# Reading a minibinder interface on a glycosyltransferase domain

The binder covers a patch of its target made of a strand, the helices on either side and neighboring loops. The target is a glycosyltransferase 61 catalytic domain-containing protein from Acetobacter persici, possibly just one domain of it. All structures and outcomes here are computed predictions, not measurements.

Target: MSPQDVSFFKELVLVDGLSNHGVYMSPLAFSRTDAMVASVPGAQVRKLYLTRKNRARSIRDEDSLMDFLQEQGFVCLDPSDLTLLEQIKIFKNAECVVGVMGAAMTNIMFCRKGTRVINLAPGTMPDTFFYFIAGLRGLDYYEIRGKLCEESESWDVPFEIERDHLAHVLSLSPQGQAS

Starting binder: MSEKLIEEIREKLLRFYLGKPKNVHKEIRPQIFEENGKLYAKAERTTYEGDKIIEEEDFKIELEELN

Structure prediction before any mutation:
């Protein structure tokens, strides 16, 4: 599978998920992605916070949240600034990925089984796409859905993420001990 | 996985996201896993008010048999 094939597949997965609210994706499609990832050397960064140029669905006081995450060893970056190969290199070795639900989070398809992913979203966002990606990739996946900063019929407004709740989720054991 | 089954999973997840109370913090812990040659989908939802858990809910659905 060439880099162009992987980029095209990423676009199809994103469009299918957004238009069909979490369309099932074949495990075979992810095996092709696994072959591509295996051929690429990994980066040294282990903890990622994904920033976005588009400020739709922005976190209130995000700079304060980013300061907290950087104190915990997170590197903040925007995947749209990277080539596909650079995205694969960085996500391949990630141990934890935090970010707002959206296009940049599709890069979790390059993560290894067991990688922790914490997807942040406005509470009313009706997107199910990342549930299916995370499940099929065997990721240690969490969604934190926060309060909207204002009453709105649209989920495309600023929202809150409580630092203590994020810290709690970051502290959880893989797969949860409650089961 | 059939289209009907995908839609069932999607409807249960949307119920988690959009269920009342809507404008509070929720944690979703999804899993797709294999057991006894069958594929399953599950998710657990924990709803918080401040530090306090006010609701816990889950689902588990058998998907399709693996060979």
């Amino acid at each position: 599978m060439s880099p162009q094939d992987v980029s095209f597949f990423k676009e199809l997965v994103l469009v299918d998920g957004l238009s069909n609210h979490g369309v099932y994706m074949s495990p075979l499609a992810f095996s092709r992605t696994d072959a591509m990832v295996a051929s690429v050397p990994g980066a040294q960064v282990r903890k990622l916070y994904l920033t976005r140029k588009n400020r739709a669905r922005s976190i209130r006081d995000e700079d304060s949240l980013m300061d907290f995450l950087q104190e915990q060893g997170f590197v903040c970056l925007d995947p749209s600034d990277l080539t596909l190969l650079e995205q694969i290199k960085i996500f391949k070795n990630a141990e934890c990925v935090v970010g707002v639900m959206g296009a940049a989070m599709t890069n979790i398809m390059f993560c290894r089984k067991g990688t922790r992913v914490i997807n942040l979203a406005p509470g009313t966002m009706p997107d199910t796409f990342f549930y299916f990606i995370a499940g099929l990739r065997g990721l240690d996946y969490y969604e934190i859905r926060g309060k909207l900063c204002e009453e709105s019929e649209s989920w495309d407004v600023p929202f809150e993420i409580e630092r203590d709740h994020l810290a709690h989720v970051l502290s959880l054991s893989p797969q949860g001990q409650a089961s | 996985m059939s289209e009907k089954l995908i839609e069932e999973i999607r409807e249960k997840l949307l119920r988690f996201y959009l269920g009342k109370p809507k404008n509070v913090h929720k944690e979703i812990r999804p899993q797709i896993f294999e057991e006894n040659g069958k594929l399953y989908a599950k998710a657990e939802r924990t709803t918080y008010e401040g530090d306090k858990i006010i609701e816990e809910e889950d689902f588990k659905i058998e998907l399709e048999e693996l060979n």

The binder lays its helix against target T128, Y131 and F132, and pairs its first strand with target E143 and R145. It has 67 residues, so higher numbers belong to the target; lower numbers are the binder's unless marked otherwise. Each mutant is built from and compared with the parent sequence, the best design so far.

## The helix and the loops

Problem: What do Y17Q in the helix and D51N in a loop do?

Solution: The mutant is predicted to bind more tightly and becomes the parent sequence. Y17 packed against T128, E143 and R145 and hydrogen-bonded to E143. Q17 gives up T128, keeps the others and adds a hydrogen bond to the D127 backbone. A flexible amide may suit this polar spot. Position 51 has no steady contact either way, although its share cannot be separated.

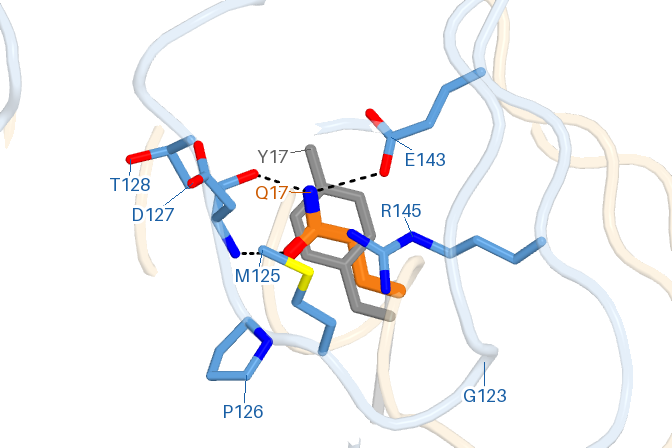
Y17Q near target D127, E143 and R145, with the old side chain gray, the new one orange and target residues blue. Dashes in these pictures mark polar contacts in a single prediction; a bond that most other predictions lack is treated as absent in the text.

Problem: How does R10N in the helix fare with N23M in the following loop?

Solution: Predicted binding is far weaker, and no reliable pose emerges. R10 had hydrogen-bonded to target H21 and touched T128, while N23 lay against K147 and bonded to the L148 backbone. Asparagine has less reach than arginine and methionine lacks an amide, so either change could contribute.

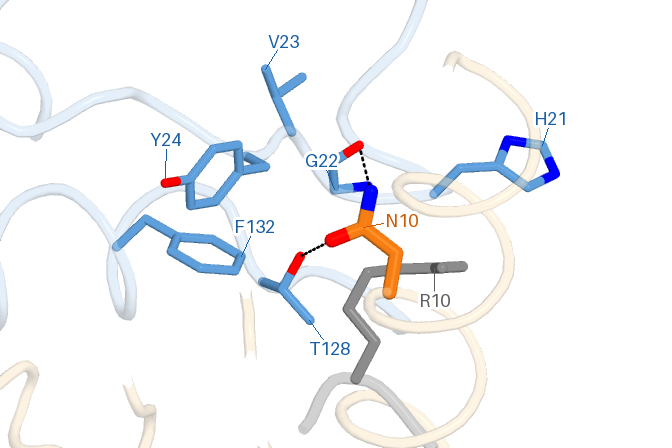
R10N near target H21, T128 and F132.

## The first strand and its neighbors

Problem: What follows from M1F and V24M in loops, plus I28Q and I32T in the first strand?

Solution: The mutant is predicted to bind much worse and cannot be placed confidently. M1 and V24 only grazed the target, but I28 paired with the E143 backbone and I32 rested on Y131, F132 and G135. Making those isoleucines polar may weaken hydrophobic packing, though no single change is isolated.

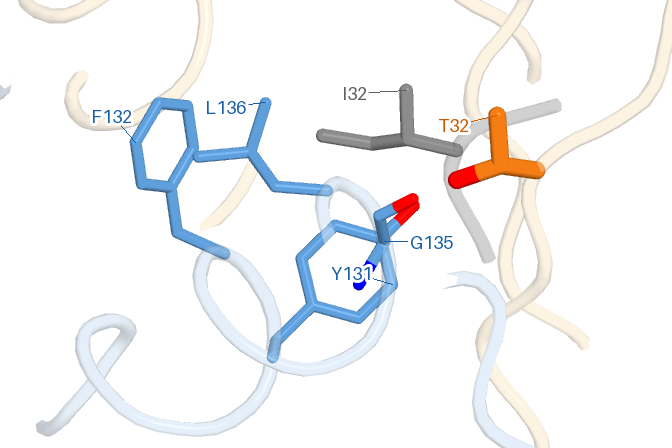
I32T near target Y131, F132 and G135.

Problem: What happens with I6D and I9T in the helix, and R29P and Q31S in the strand?

Solution: Together they are predicted to weaken binding greatly, leaving the pose uncertain. I6 covered target Y24 and F132, and I9 covered Y131 and F132; aromatic surfaces like these generally prefer nonpolar partners. R29 lay on Y142, and Q31 made a backbone hydrogen bond to Y131. Proline could also distort the strand.

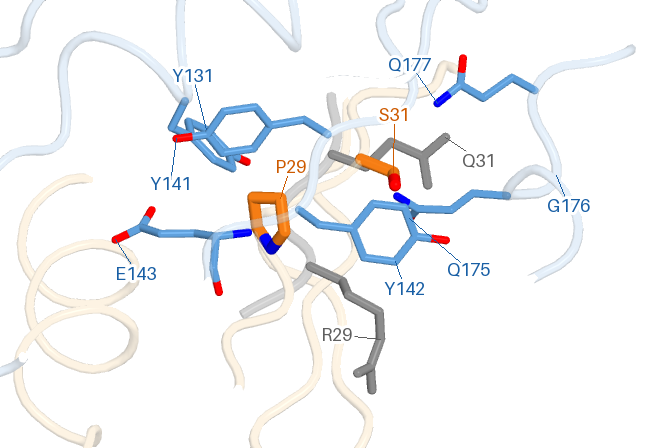
R29P and Q31S laid onto the parent's pose, near target Y131, Y141 and Y142.

Problem: How do R10S in the helix, R29E in the first strand, and A41V and K42Q in the second combine?

Solution: Much weaker binding is predicted, with no dependable pose. The arginines had contacted target H21, T128 and Y142, whereas A41 and K42 merely brushed Y131. Glutamate at 29 might be repelled by nearby D140, but the cause is unresolved.

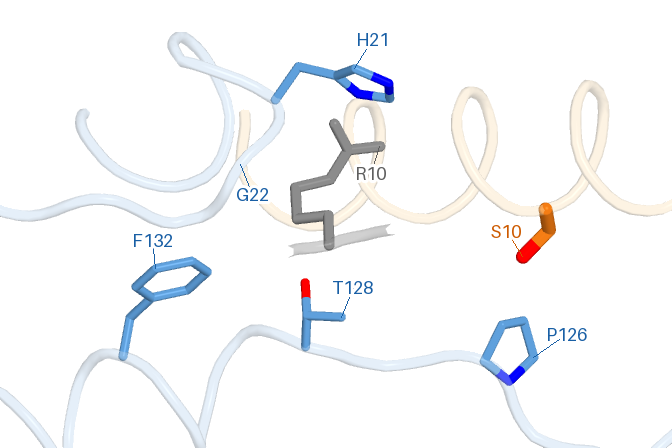
R10S laid onto the parent's pose, near target H21, T128 and F132.

Problem: What comes of the adjacent strand changes R29H and P30F?

Solution: They are predicted to strengthen binding greatly, and both are carried forward. H29 keeps arginine's contact with Y142 and adds a hydrogen bond to D140. P30 packed on Y131 and Y141; F30 stays on Y131 and forms a backbone hydrogen bond with Y141. Unlike proline, phenylalanine has a backbone NH, which plausibly extends the strand pairing. The pose shifts too, bringing I28 onto Y131 as I9 leaves it.

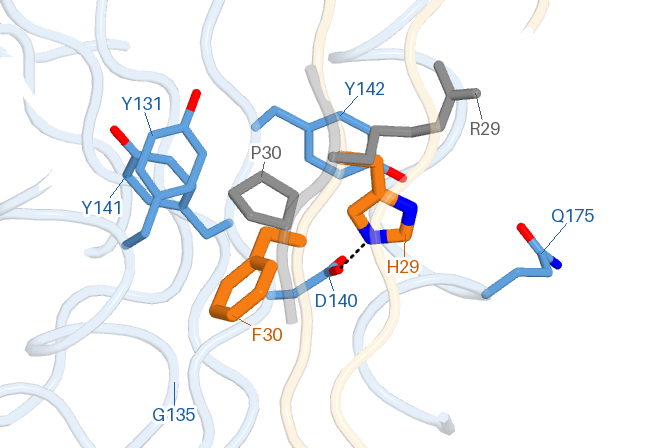
P30F and R29H near target Y131, D140, Y141 and Y142.

Problem: How does the strand respond to H25S, E27I, Q31R and F33I?

Solution: This mutant is predicted to bind better and is the new parent sequence. H25 touched G146, K147, E160 and H165, while the smaller S25 hydrogen-bonds to H165. E27 lay on Y142 and V169; I27 fits against I144, H165 and V169, a largely nonpolar site that probably suits it better than a charge. Position 31 still only skims the target, and 33 has no steady contact.

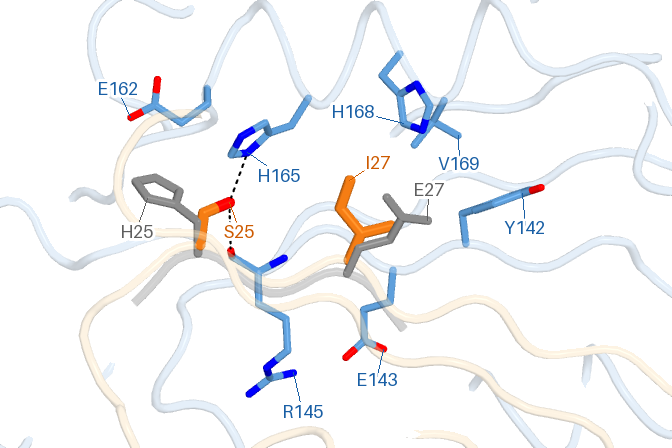
H25S and E27I near target Y142, H165 and V169.

Problem: What is the effect of I27V and F30Q in the same strand?

Solution: The mutant is predicted to bind far more weakly. V27 keeps I144 but no longer reaches H165 or V169. Q30 preserves the Y141 backbone bond and touches Y131 and Y141, yet offers no aromatic ring. Reduced hydrophobic packing at either position is a plausible cause.

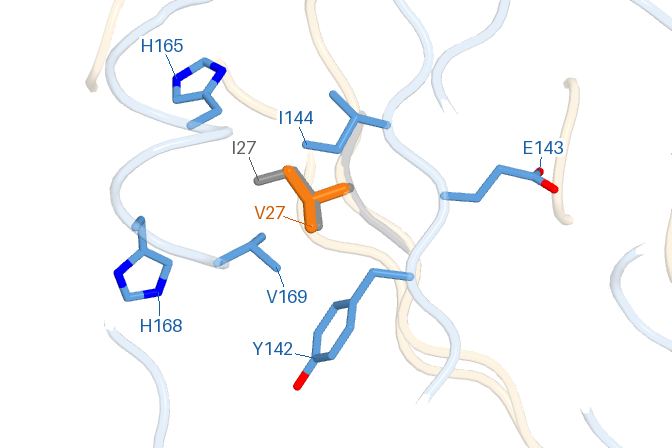
I27V near target I144, H165 and V169.

## Helix and strand side by side

Problem: What does R10T in the helix do alongside K26N in the strand?

Solution: Predicted binding is essentially unchanged, so the parent stays. R10 packed on T128 and F132, which T10 scarcely reaches, and the pose shifts. N26 retains the backbone bond with R145, which needs no particular side chain. Neither original side chain seems essential here.

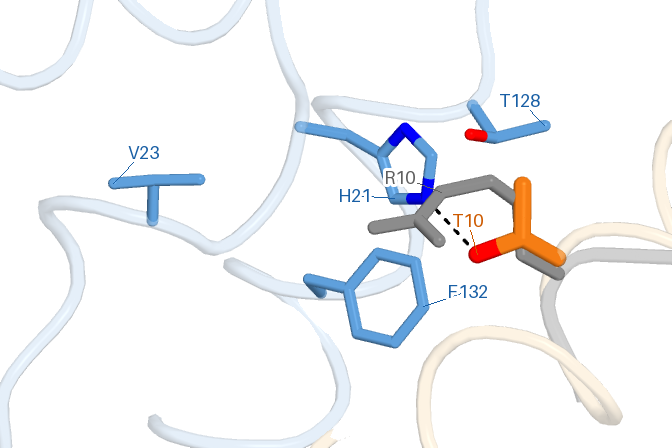
R10T near target T128 and F132.

Problem: What if leucine and phenylalanine trade places, with L14F in the helix and F30L in the strand?

Solution: The swap is predicted to weaken binding sharply. L14 touched P126 and T128, but F14 touches only T128. L30 keeps the Y131 contact and Y141 bond, while I27 loses I144. Both changes are nonpolar, so shape probably matters as well.

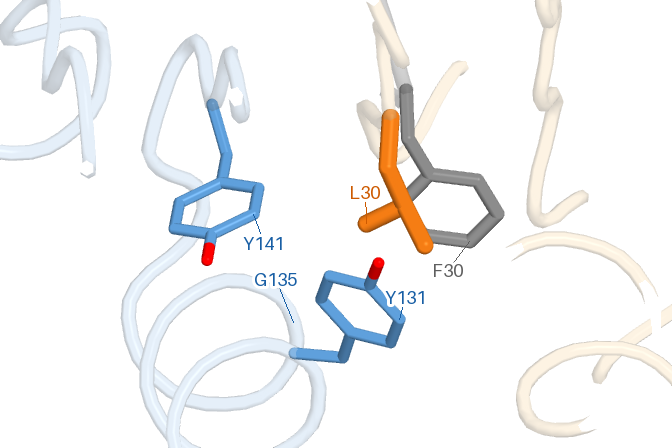
F30L near target Y131, G135 and Y141.

Problem: How do L13H in the helix and I28P in the strand fare?

Solution: The mutant is predicted to bind far worse, with no trustworthy pose. L13 and I28 both packed on Y131, and I28 paired with E143. Histidine is more polar and proline cannot donate a backbone hydrogen bond, so either could disrupt this region.

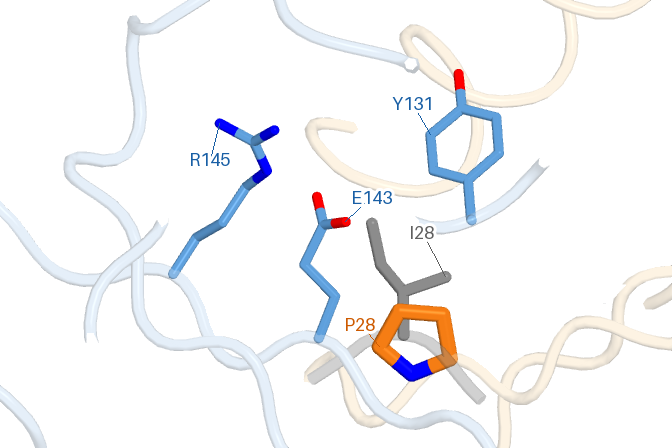
I28P near target Y131, E143 and R145.

Problem: What results from K22N in a loop with K26R, I27K and F30V in the strand?

Solution: Predicted binding weakens greatly. N22 gains contact with T124, and R26 and V30 maintain their backbone bonds. However, K27 leaves I144 and H165 for Y142, keeping V169, and V30 offers Y131 no ring. Poorer packing may be responsible.

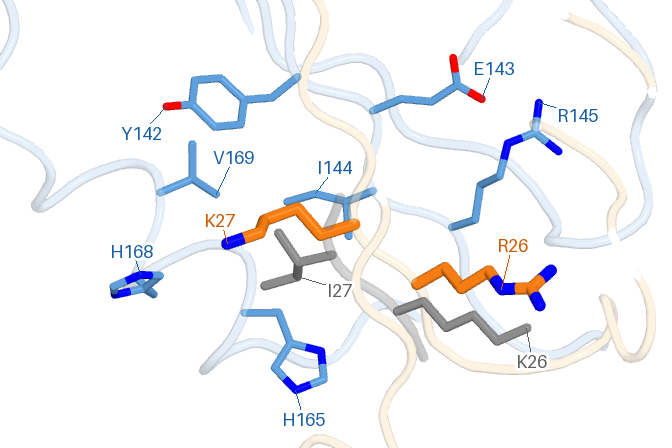
I27K and K26R near target I144, R145, H165 and V169.

## Around target H165

Problem: What do K22L in a loop and Y48H in the second strand do?

Solution: The mutant is predicted to bind about as well and is not kept. K22 grazed G123, whereas L22 rests on T124. H48 packs on H165 as tyrosine did, suggesting that either ring serves. I27 loses I144 without an evident net cost.

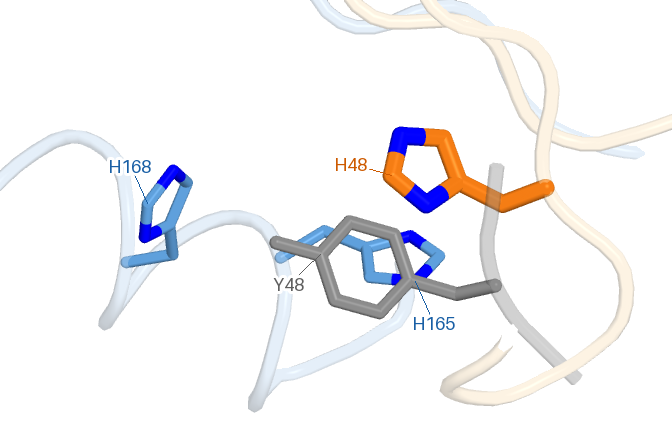
Y48H near target H165 and H168.

Problem: How does R10E in the helix combine with K26E, I27T and F30Y in the strand?

Solution: The combination is predicted to bind more weakly. E10 keeps arginine's packing and adds hydrogen bonds to target N20 and T128, while E26 and Y30 preserve their backbone bonds. Y30 also stays on Y131. The smaller, polar T27 only brushes I144, H165 and V169, which may outweigh the new bonds.

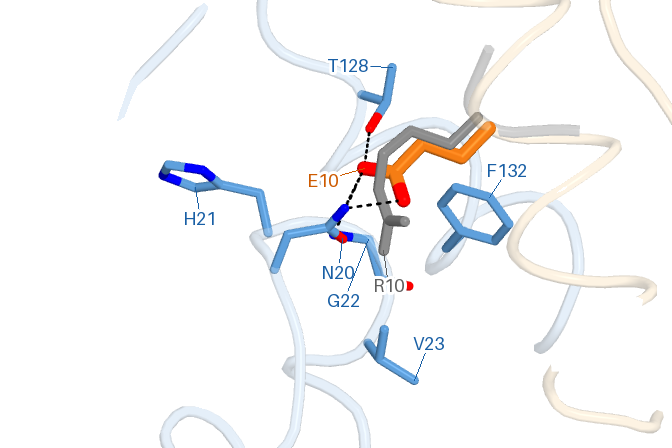
R10E near target N20, T128 and F132.

Problem: What happens with S25Q in the strand and G50M in a loop?

Solution: Predicted binding stays about level, and the parent is retained. Q25 keeps serine's hydrogen bond to H165, adds packing and bonds to the backbones of E160 and E162. M50 loses glycine's backbone bond to H165. The effects may cancel, or both may be minor.

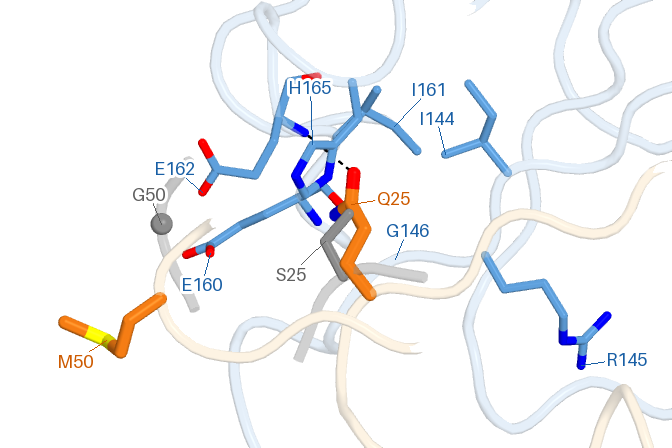
S25Q and G50M near target E160, E162 and H165.

## What this target wants

The best design carries Y17Q, H25S, E27I, R29H, P30F, Q31R, F33I and D51N, and is predicted to bind far more tightly than the start.

Final binder: MSEKLIEEIREKLLRFQLGKPKNVSKIIHFRIIEENGKLYAKAERTTYEGNKIIEEEDFKIELEELN

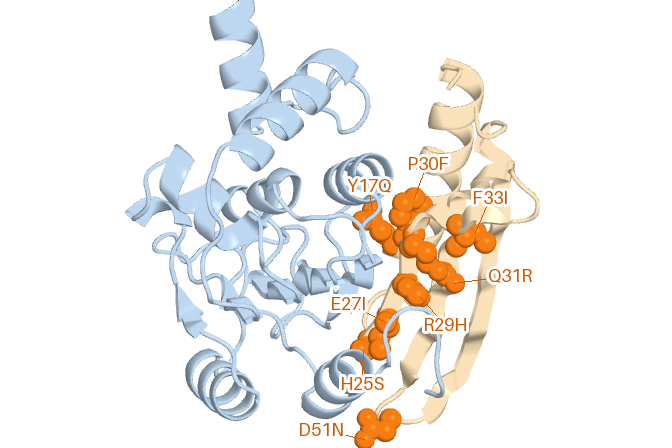
The final complex, with the target pale blue, the binder pale orange and side chains that differ from the start as orange spheres.

Because changes came in groups, preferences at single positions are inferences. The predictions favor a strand whose positions 26, 28 and 30 pair with the backbones of target R145, E143 and Y141. They favor isoleucine at 27 against I144, H165 and V169, and phenylalanine at 30 against Y131. Nonpolar side chains at 6, 9, 13, 14, 18, 28 and 32 cover the surface around P126, Y131, F132 and G135.

Favored polar residues are Q17 for D127 and E143, N23 for L148, serine or glutamine at 25 for H165, and H29 for D140 and Y142. Positions 10, 22, 26 and 48 appear to allow some variety.

The predictions argue against proline at 28 through 30, polar replacements on the hydrophobic face, smaller or charged residues at 27, and giving up the ring at 30.